Mutating a minibinder against a DUF3168 domain-containing protein

The target is a DUF3168 domain-containing protein.

Target sequence: MSNNPYNEIFQTIIELSQKQGYDTFDYLPDENQSYPFVFVGNQQNTDIPTKDRTLGTTHIQIDVYAEFNYRSEVADIIDDLQTAIASNDTTEHFKYRVTDTSSQMIPDRTTEIALWHGILEMDVRYL

Starting binder: HPPTAAEIRDERALGSIGLQMQIRQWQVRRLRKKLRKDPGNGDIERKIAAVLEAYGRFLAEYREVAARLA

Folding the sequences together gives this model.
């Protein structure tokens, strides 16, 4: 059974987030979960066949939610996660490199329930 | 058959819209829990209706994007 680099990168990101002390989920938590929390669930994988072996990139979206008055906390979480993921370069069986990163902060006032929604997107290549 | 740039963007959009739908479902569950503790509260009922309306708009967007990928 071969190891799956995309799953290992995904799982490593969850573990790094938990290590930083954040409530981290790959599916939304139950109705009792307090803010802030981190969601890591949206992943898109692209294989890159080469002559010798398959390489690949995984695009991972990390979502951070907090109550209205806690924008700076969301920004700090995004900073922490971006740094931790980029500074770590291994999963259990693979080396990886972050090749692109972007982030944004969106106030979510769609329904009068004011939230801050932070989004961190990363392209990660396994080696 | 590798995906096109447009297909890559649409698949990512489905993920993002799907999360917006899941967040609205989660918000409804929280509001329904509050309503059970305060039955008949008109403000909570109005908030539930607003969240479900937002869910409906995200669902329509999700279906539109999914149709492009089909």
């Amino acid at each position: 059974m071969s190891n799956n680099p995309y799953n290992e990168i995904f799982q490593t990101i969850i573990e790094l987030s938990q290590k930083q002390g954040y409530d981290t989920f790959d599916y939304l938590p139950d109705e009792n979960q307090s803010y802030p929390f981190v969601f890591v669930g949206n992943q898109q994988n692209t294989d890159i066949p080469t002559k010798d072996r398959t390489l690949g990139t995984t695009h991972i979206q990390i979502d951070v939610y907090a109550e209205f008055n806690y924008r700076s906390e969301v920004a700090d979480i995004i900073d922490d996660l971006q740094t931790a993921i980029a500074s770590n370069d291994t999963t259990e069986h693979f080396k990886y490199r972050v090749t692109d990163t972007s982030s944004q902060m969106i106030p979510d006032r769609t329904t009068e329930i004011a939230l801050w929604h932070g989004i961190l997107e990363m392209d990660v290549r396994y080696l | 058959h590798p995906p096109t740039a447009a297909e890559i963007r649409d698949e990512r959009a489905l993920g993002s819209i799907g999360l917006q739908m899941q967040i609205r479902q989660w918000q409804v569950r929280r509001l329904r829990k509050k309503l059970r503790k305060d039955p008949g509260n008109g403000d909570i009922e109005r908030k539930i209706a607003a969240v479900l309306e937002a869910y409906g708009r995200f669902l329509a967007e999700y279906r539109e994007v999914a149709a492009r990928l089909a």

All structures and outcomes here are computed predictions, and none has been checked by experiment.

The first mutation is R29S, and predicted binding worsens. R29, on the binder's first helix, only grazes target loop residues P29 and E31, and serine keeps just the faint touch on E31. Losing a positive charge near that glutamate may matter, though such light contacts explain little.

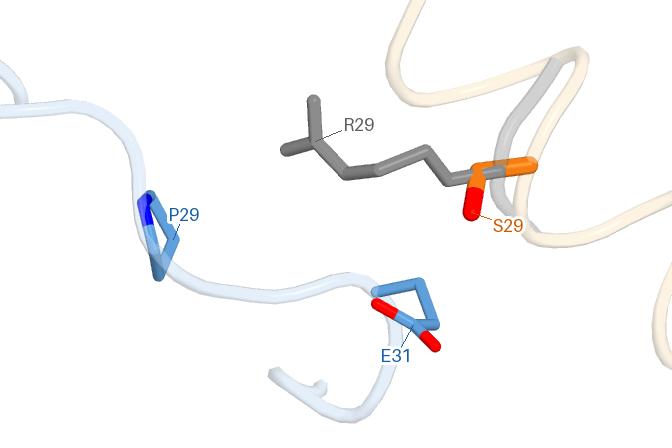
R29S beside target P29 and E31, with the old side chain gray, the new one orange and target residues blue. The close-ups each come from a single predicted structure, whose polar contacts are dashed; only those that persist from model to model count as bonds in the text.

With R12A+W26K, the binder is expected to bind far worse. Binder R12 normally hydrogen-bonds to target Q44 and lies against H59, while W26 rests on target Y35 and F37 and bonds to the backbone of P29 and D30. Alanine cannot make the first bond and lysine has no ring, but the variant cannot be placed reliably, and neither mutation can be singled out.

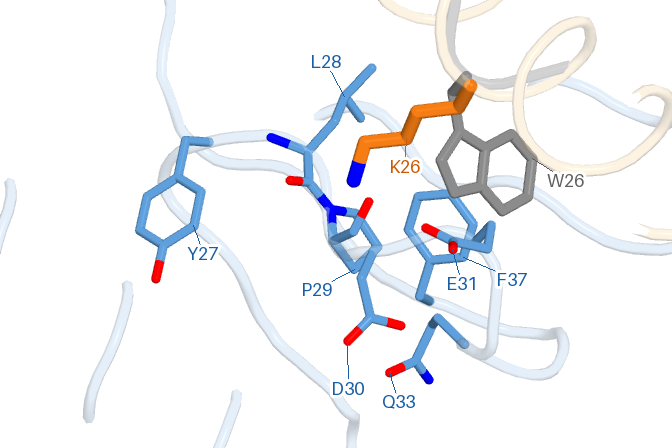
W26K laid onto the earlier pose, near target P29, D30 and F37.

Next is G15Q+R57E, and the predicted verdict is an impaired binder. Q15 keeps glycine's backbone hydrogen bond to target N42 and adds a bond to the Q43 backbone, but binder S16 loses its bond to target Q61. On the second helix, E57 gives up a glancing contact with target T110. Either mutation could be responsible.

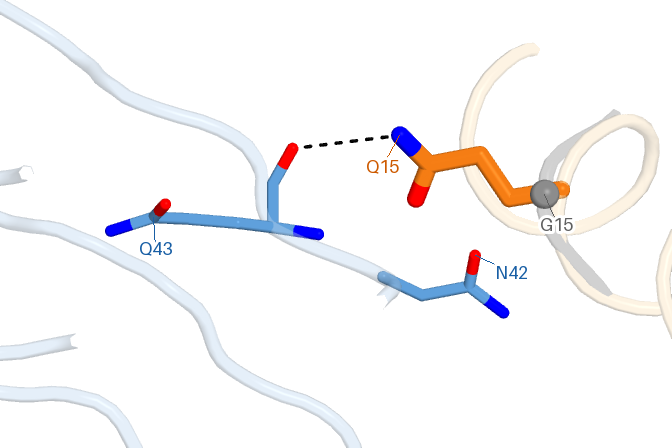
G15Q with target N42 and Q43.

For W26R, modelled binding worsens. Arginine keeps the bonds to the target's P29 and D30 backbone and adds others to Q33 and Y35, but it no longer packs against Y35 and F37. Extra hydrogen bonds apparently do not make up for tryptophan's broad ring.

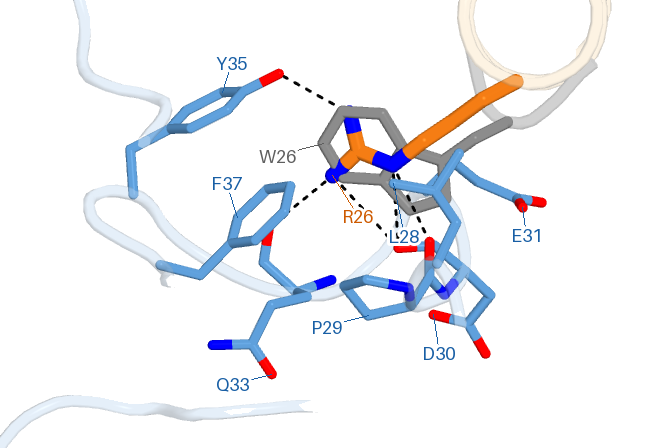
W26R among target P29, D30, Q33, Y35 and F37.

Make L19N, and the binder is predicted to bind far worse. L19, midway along the first helix, sits against F39 and D63 on the target's strands, and the asparagine variant has no dependable pose. In this sequence, the leucine's hydrophobic contact may be needed to seat the helix.

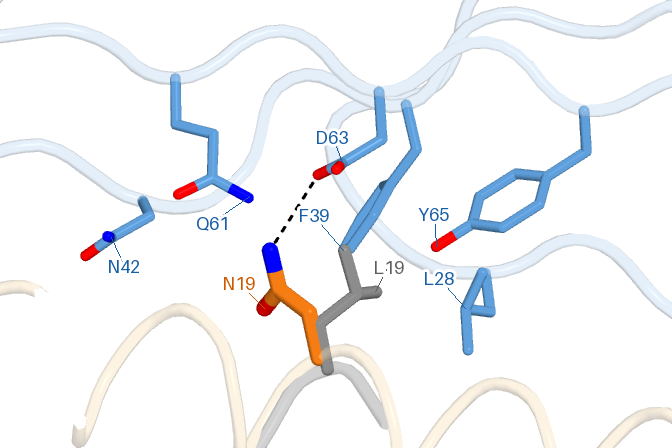
L19N near target F39, D63 and Y65.

E11D+R12K+L19K comes out as a severely impaired binder in the prediction. It shortens two binder side chains that hydrogen-bond to target Q44 and puts a charge where leucine meets target F39. Any of these could hurt, and there is no trustworthy pose to inspect.

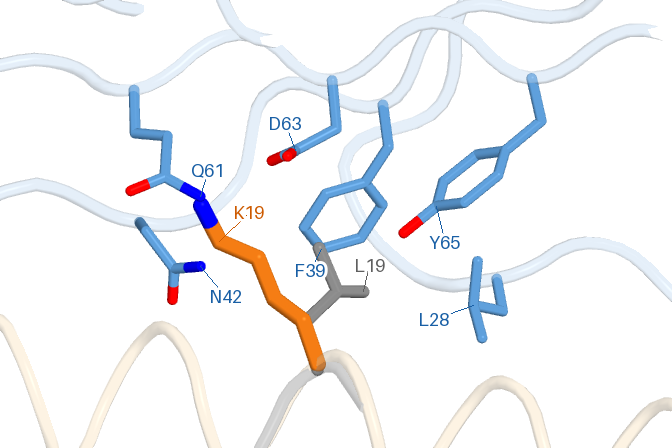
L19K laid onto the earlier pose, near target F39 and D63.

With G15W+Q22E, computed binding weakens. The new tryptophan spreads over target F39, G41, N42 and Q61, but hydrogen bonds from binder positions 8, 15 and 16 disappear, perhaps because the ring displaces the helix. E22 also retains little of glutamine's contact with target L28, so the cause is not isolated.

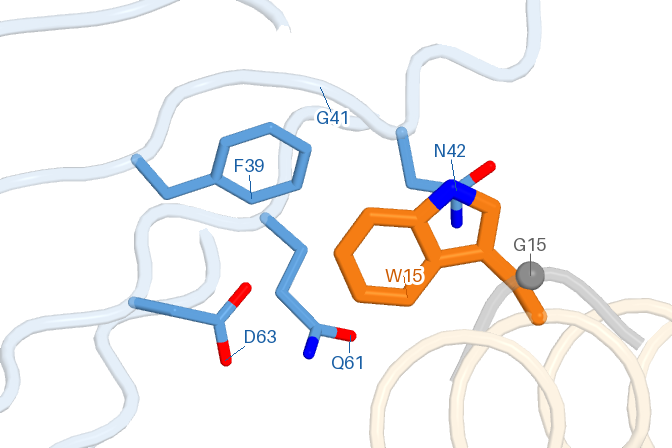
G15W with target F39, G41, N42 and Q61.

If R12H+Q27V+K33L is made, the binder is expected to bind much less well. This replaces the arginine bonded to target Q44, the lysine bonded to target N32, and a glutamine that skims target I113 and L115. Lost polar contacts are a plausible cause, but the variant's placement is too uncertain to say.

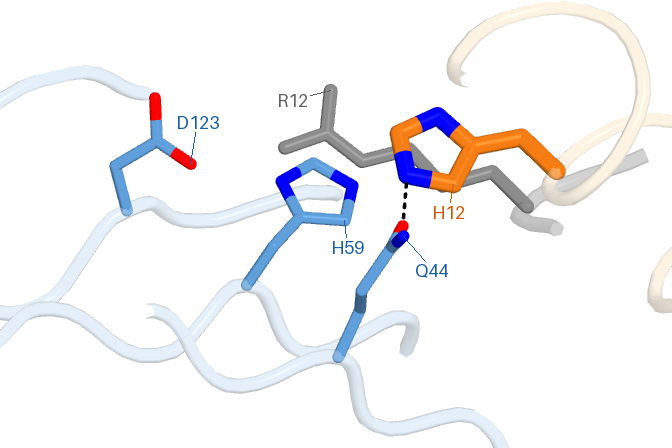
R12H near target Q44, H59 and D123.

For L19M, the predicted verdict is a badly impaired binder. Methionine still meets target F39 and D63 and even reaches Y65, while binder I8 loses its backbone bond to target Q44 and V51 leaves target T111. These modest shifts do not explain so large a drop.

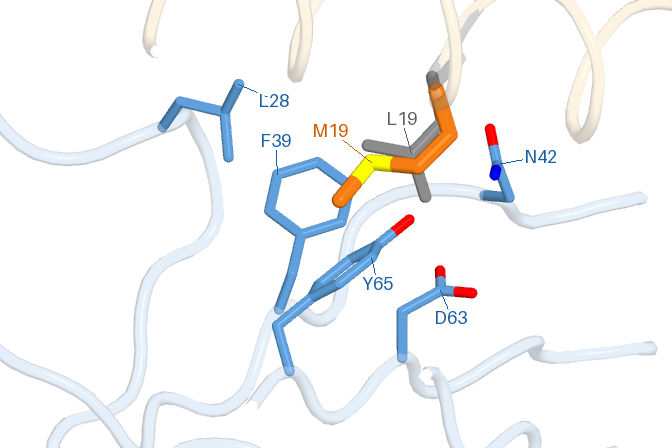
L19M with target F39, D63 and Y65.

Then comes I23F, and predicted binding improves. The isoleucine touches target L28 and Y65, whereas phenylalanine lies against Y65 and L115. An aromatic ring probably fills this hydrophobic patch better, enough to offset losses such as the bond from binder R24 to target T110. I23F is carried forward, replacing the starting binder as the running best.

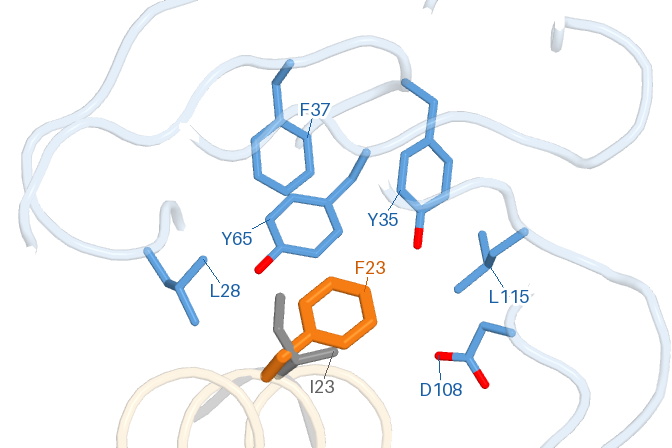
I23F among target L28, F37, Y65 and L115.

Add I8T+L19V, and the binder is predicted to bind about equally well. Valine keeps the contact with target F39 but falls short of L28 and D63. T8 lacks the old backbone bond to target Q44, although binder E11 now makes one. The pair seems tolerated, but it is not kept.

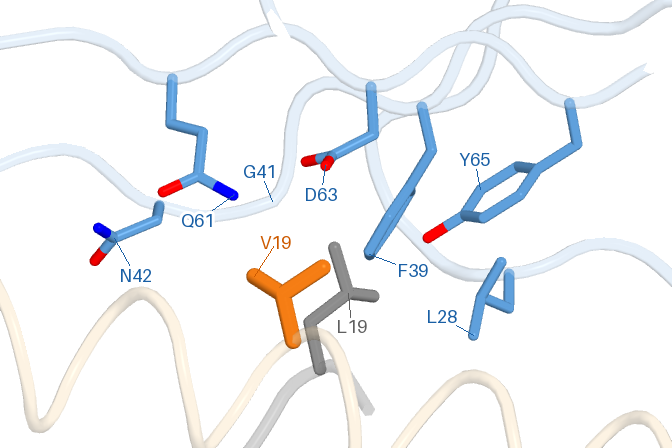
L19V near target L28, F39 and D63.

F23Y+W26H gives a greatly impaired binder in the prediction, with no reliable pose. Tyrosine adds a hydroxyl to the ring lying on target Y65 and L115, and histidine offers target Y35 and F37 a smaller, more polar ring than tryptophan. Both could weaken hydrophobic packing, but their effects cannot be separated.

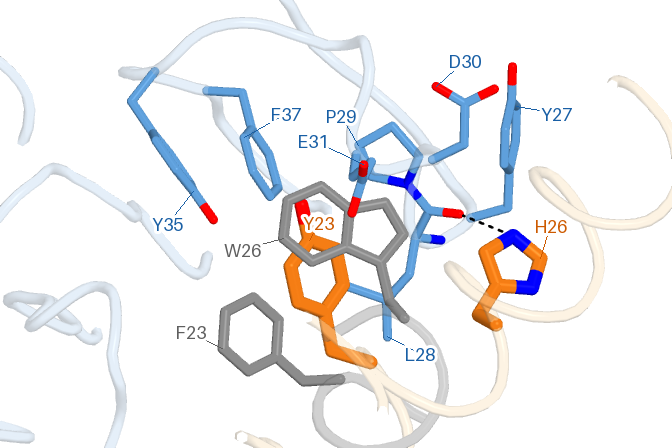
F23Y+W26H near target L28, P29, Y35 and F37.

For L19N+Q27N, modelled binding improves. N19 stays against target F39 and hydrogen-bonds to D63. Where Q27 only brushes target L115, N27 nestles against T111 and E112 and bonds to the E112 backbone. L19N alone is very damaging in the starting binder, so its effect appears to depend on context, with F23, N27 or both possibly supplying the support. Both mutations join the running best.

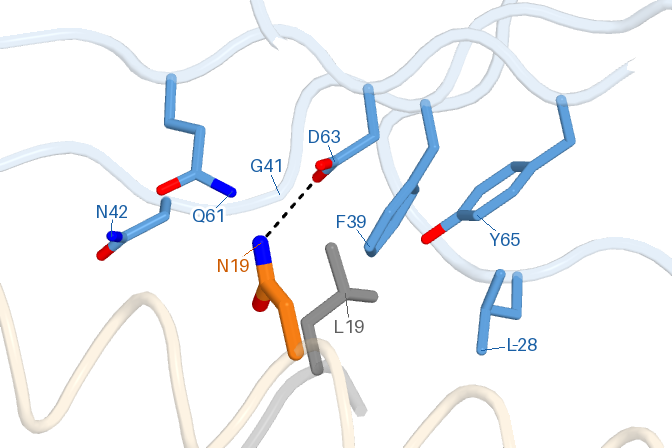
L19N with target F39, Q61 and D63.

If E11R+N19F+A50I follows, the binder is expected to bind better. F19 trades the hydrogen bond to target D63 for packing across L28, F39, D63 and Y65, a partly aromatic surface that should suit a ring. On the second helix, I50 reaches target T110, where alanine makes no lasting contact. R11 loses the backbone bond to target Q44 and hardly touches it. The added packing plausibly explains the gain, though no single mutation can be credited, and all three are kept.

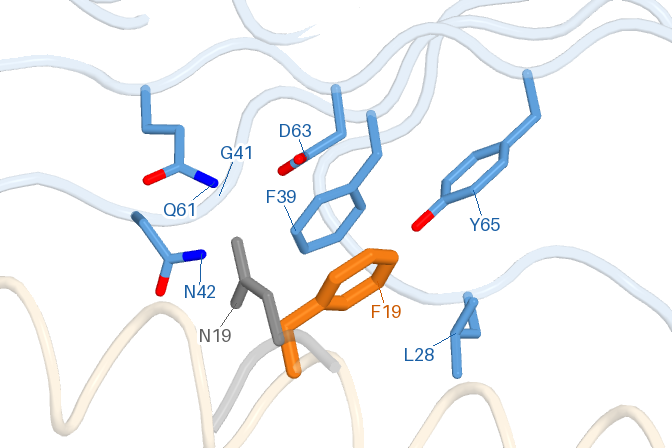
N19F among target L28, F39, D63 and Y65.

The R24G variant is predicted to be a much poorer binder. R24 forms a salt bridge with target D108 and hydrogen-bonds to both the side chain and backbone of T110. Glycine does none of this and may also loosen the helix. Farther away, binder R12 and S16 lose their bonds to target Q44 and Q61.

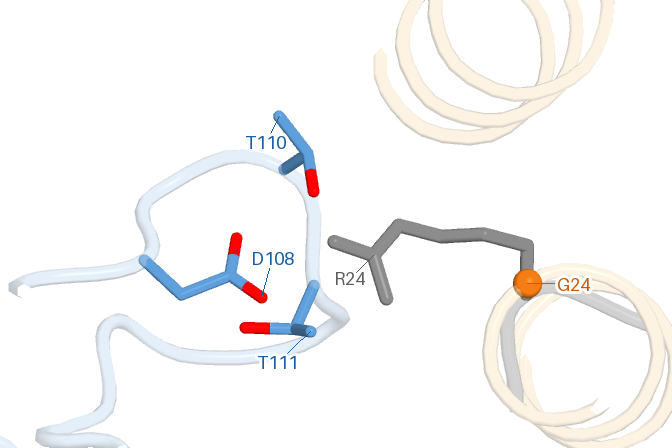
R24G with target D108, T110 and T111.

With R12N+N27R+R30E, computed binding worsens sharply. N12 still touches target H59 but loses the Q44 bond and a salt bridge to D123. R27 pairs with target E112 at the cost of asparagine's packing and backbone bond. E30 gives up bonds to the target's E31 and Q33 backbone and a salt bridge to E112. It also brings negative charge to acidic loops, so repulsion may contribute, although the three effects are entangled.

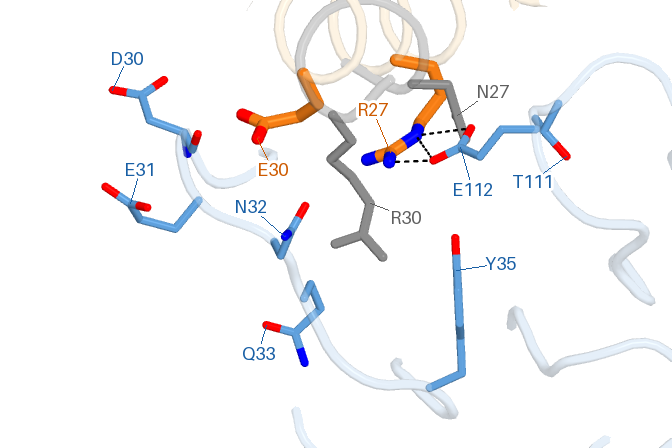
N27R and R30E near target E31, Q33, T111 and E112.

The best design overall is E11R+L19F+I23F+Q27N+A50I, which is predicted to bind far better than the starting binder.

Final sequence: HPPTAAEIRDRRALGSIGFQMQFRQWNVRRLRKKLRKDPGNGDIERKIAIVLEAYGRFLAEYREVAARLA

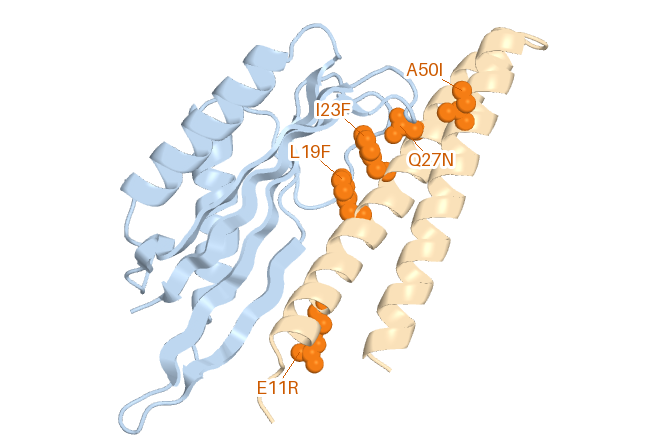
The final complex, with the target pale blue, the binder pale orange and side chains that differ from the start as orange spheres.

For this target, the predictions favor a helix with an aromatic center: binder F19 over target F39 and Y65, F23 against target F37, Y65 and L115, and W26 along the target loop from L28 to E31. Single mutations support phenylalanine at 23 and tryptophan at 26. Position 19 follows no simple hydrophobic rule, since methionine fares badly in the starting binder while valine and asparagine are accommodated alongside other mutations.

Around that center, the favored side chains are polar and often positive. Binder R24 pairs with target D108 and has the clearest support, while R12, R29 and R30 meet target D123, E31 and E112, respectively. Binder S16 bonds to target Q61, and N27 and the hydrophobic I50 hold the target loop from T110 to E112. The predictions argue against removing those arginines or replacing W26 with a more polar residue. Less certainly, because the evidence comes from combined mutations, they also discourage enlarging G15 or facing the acidic loops with a glutamate.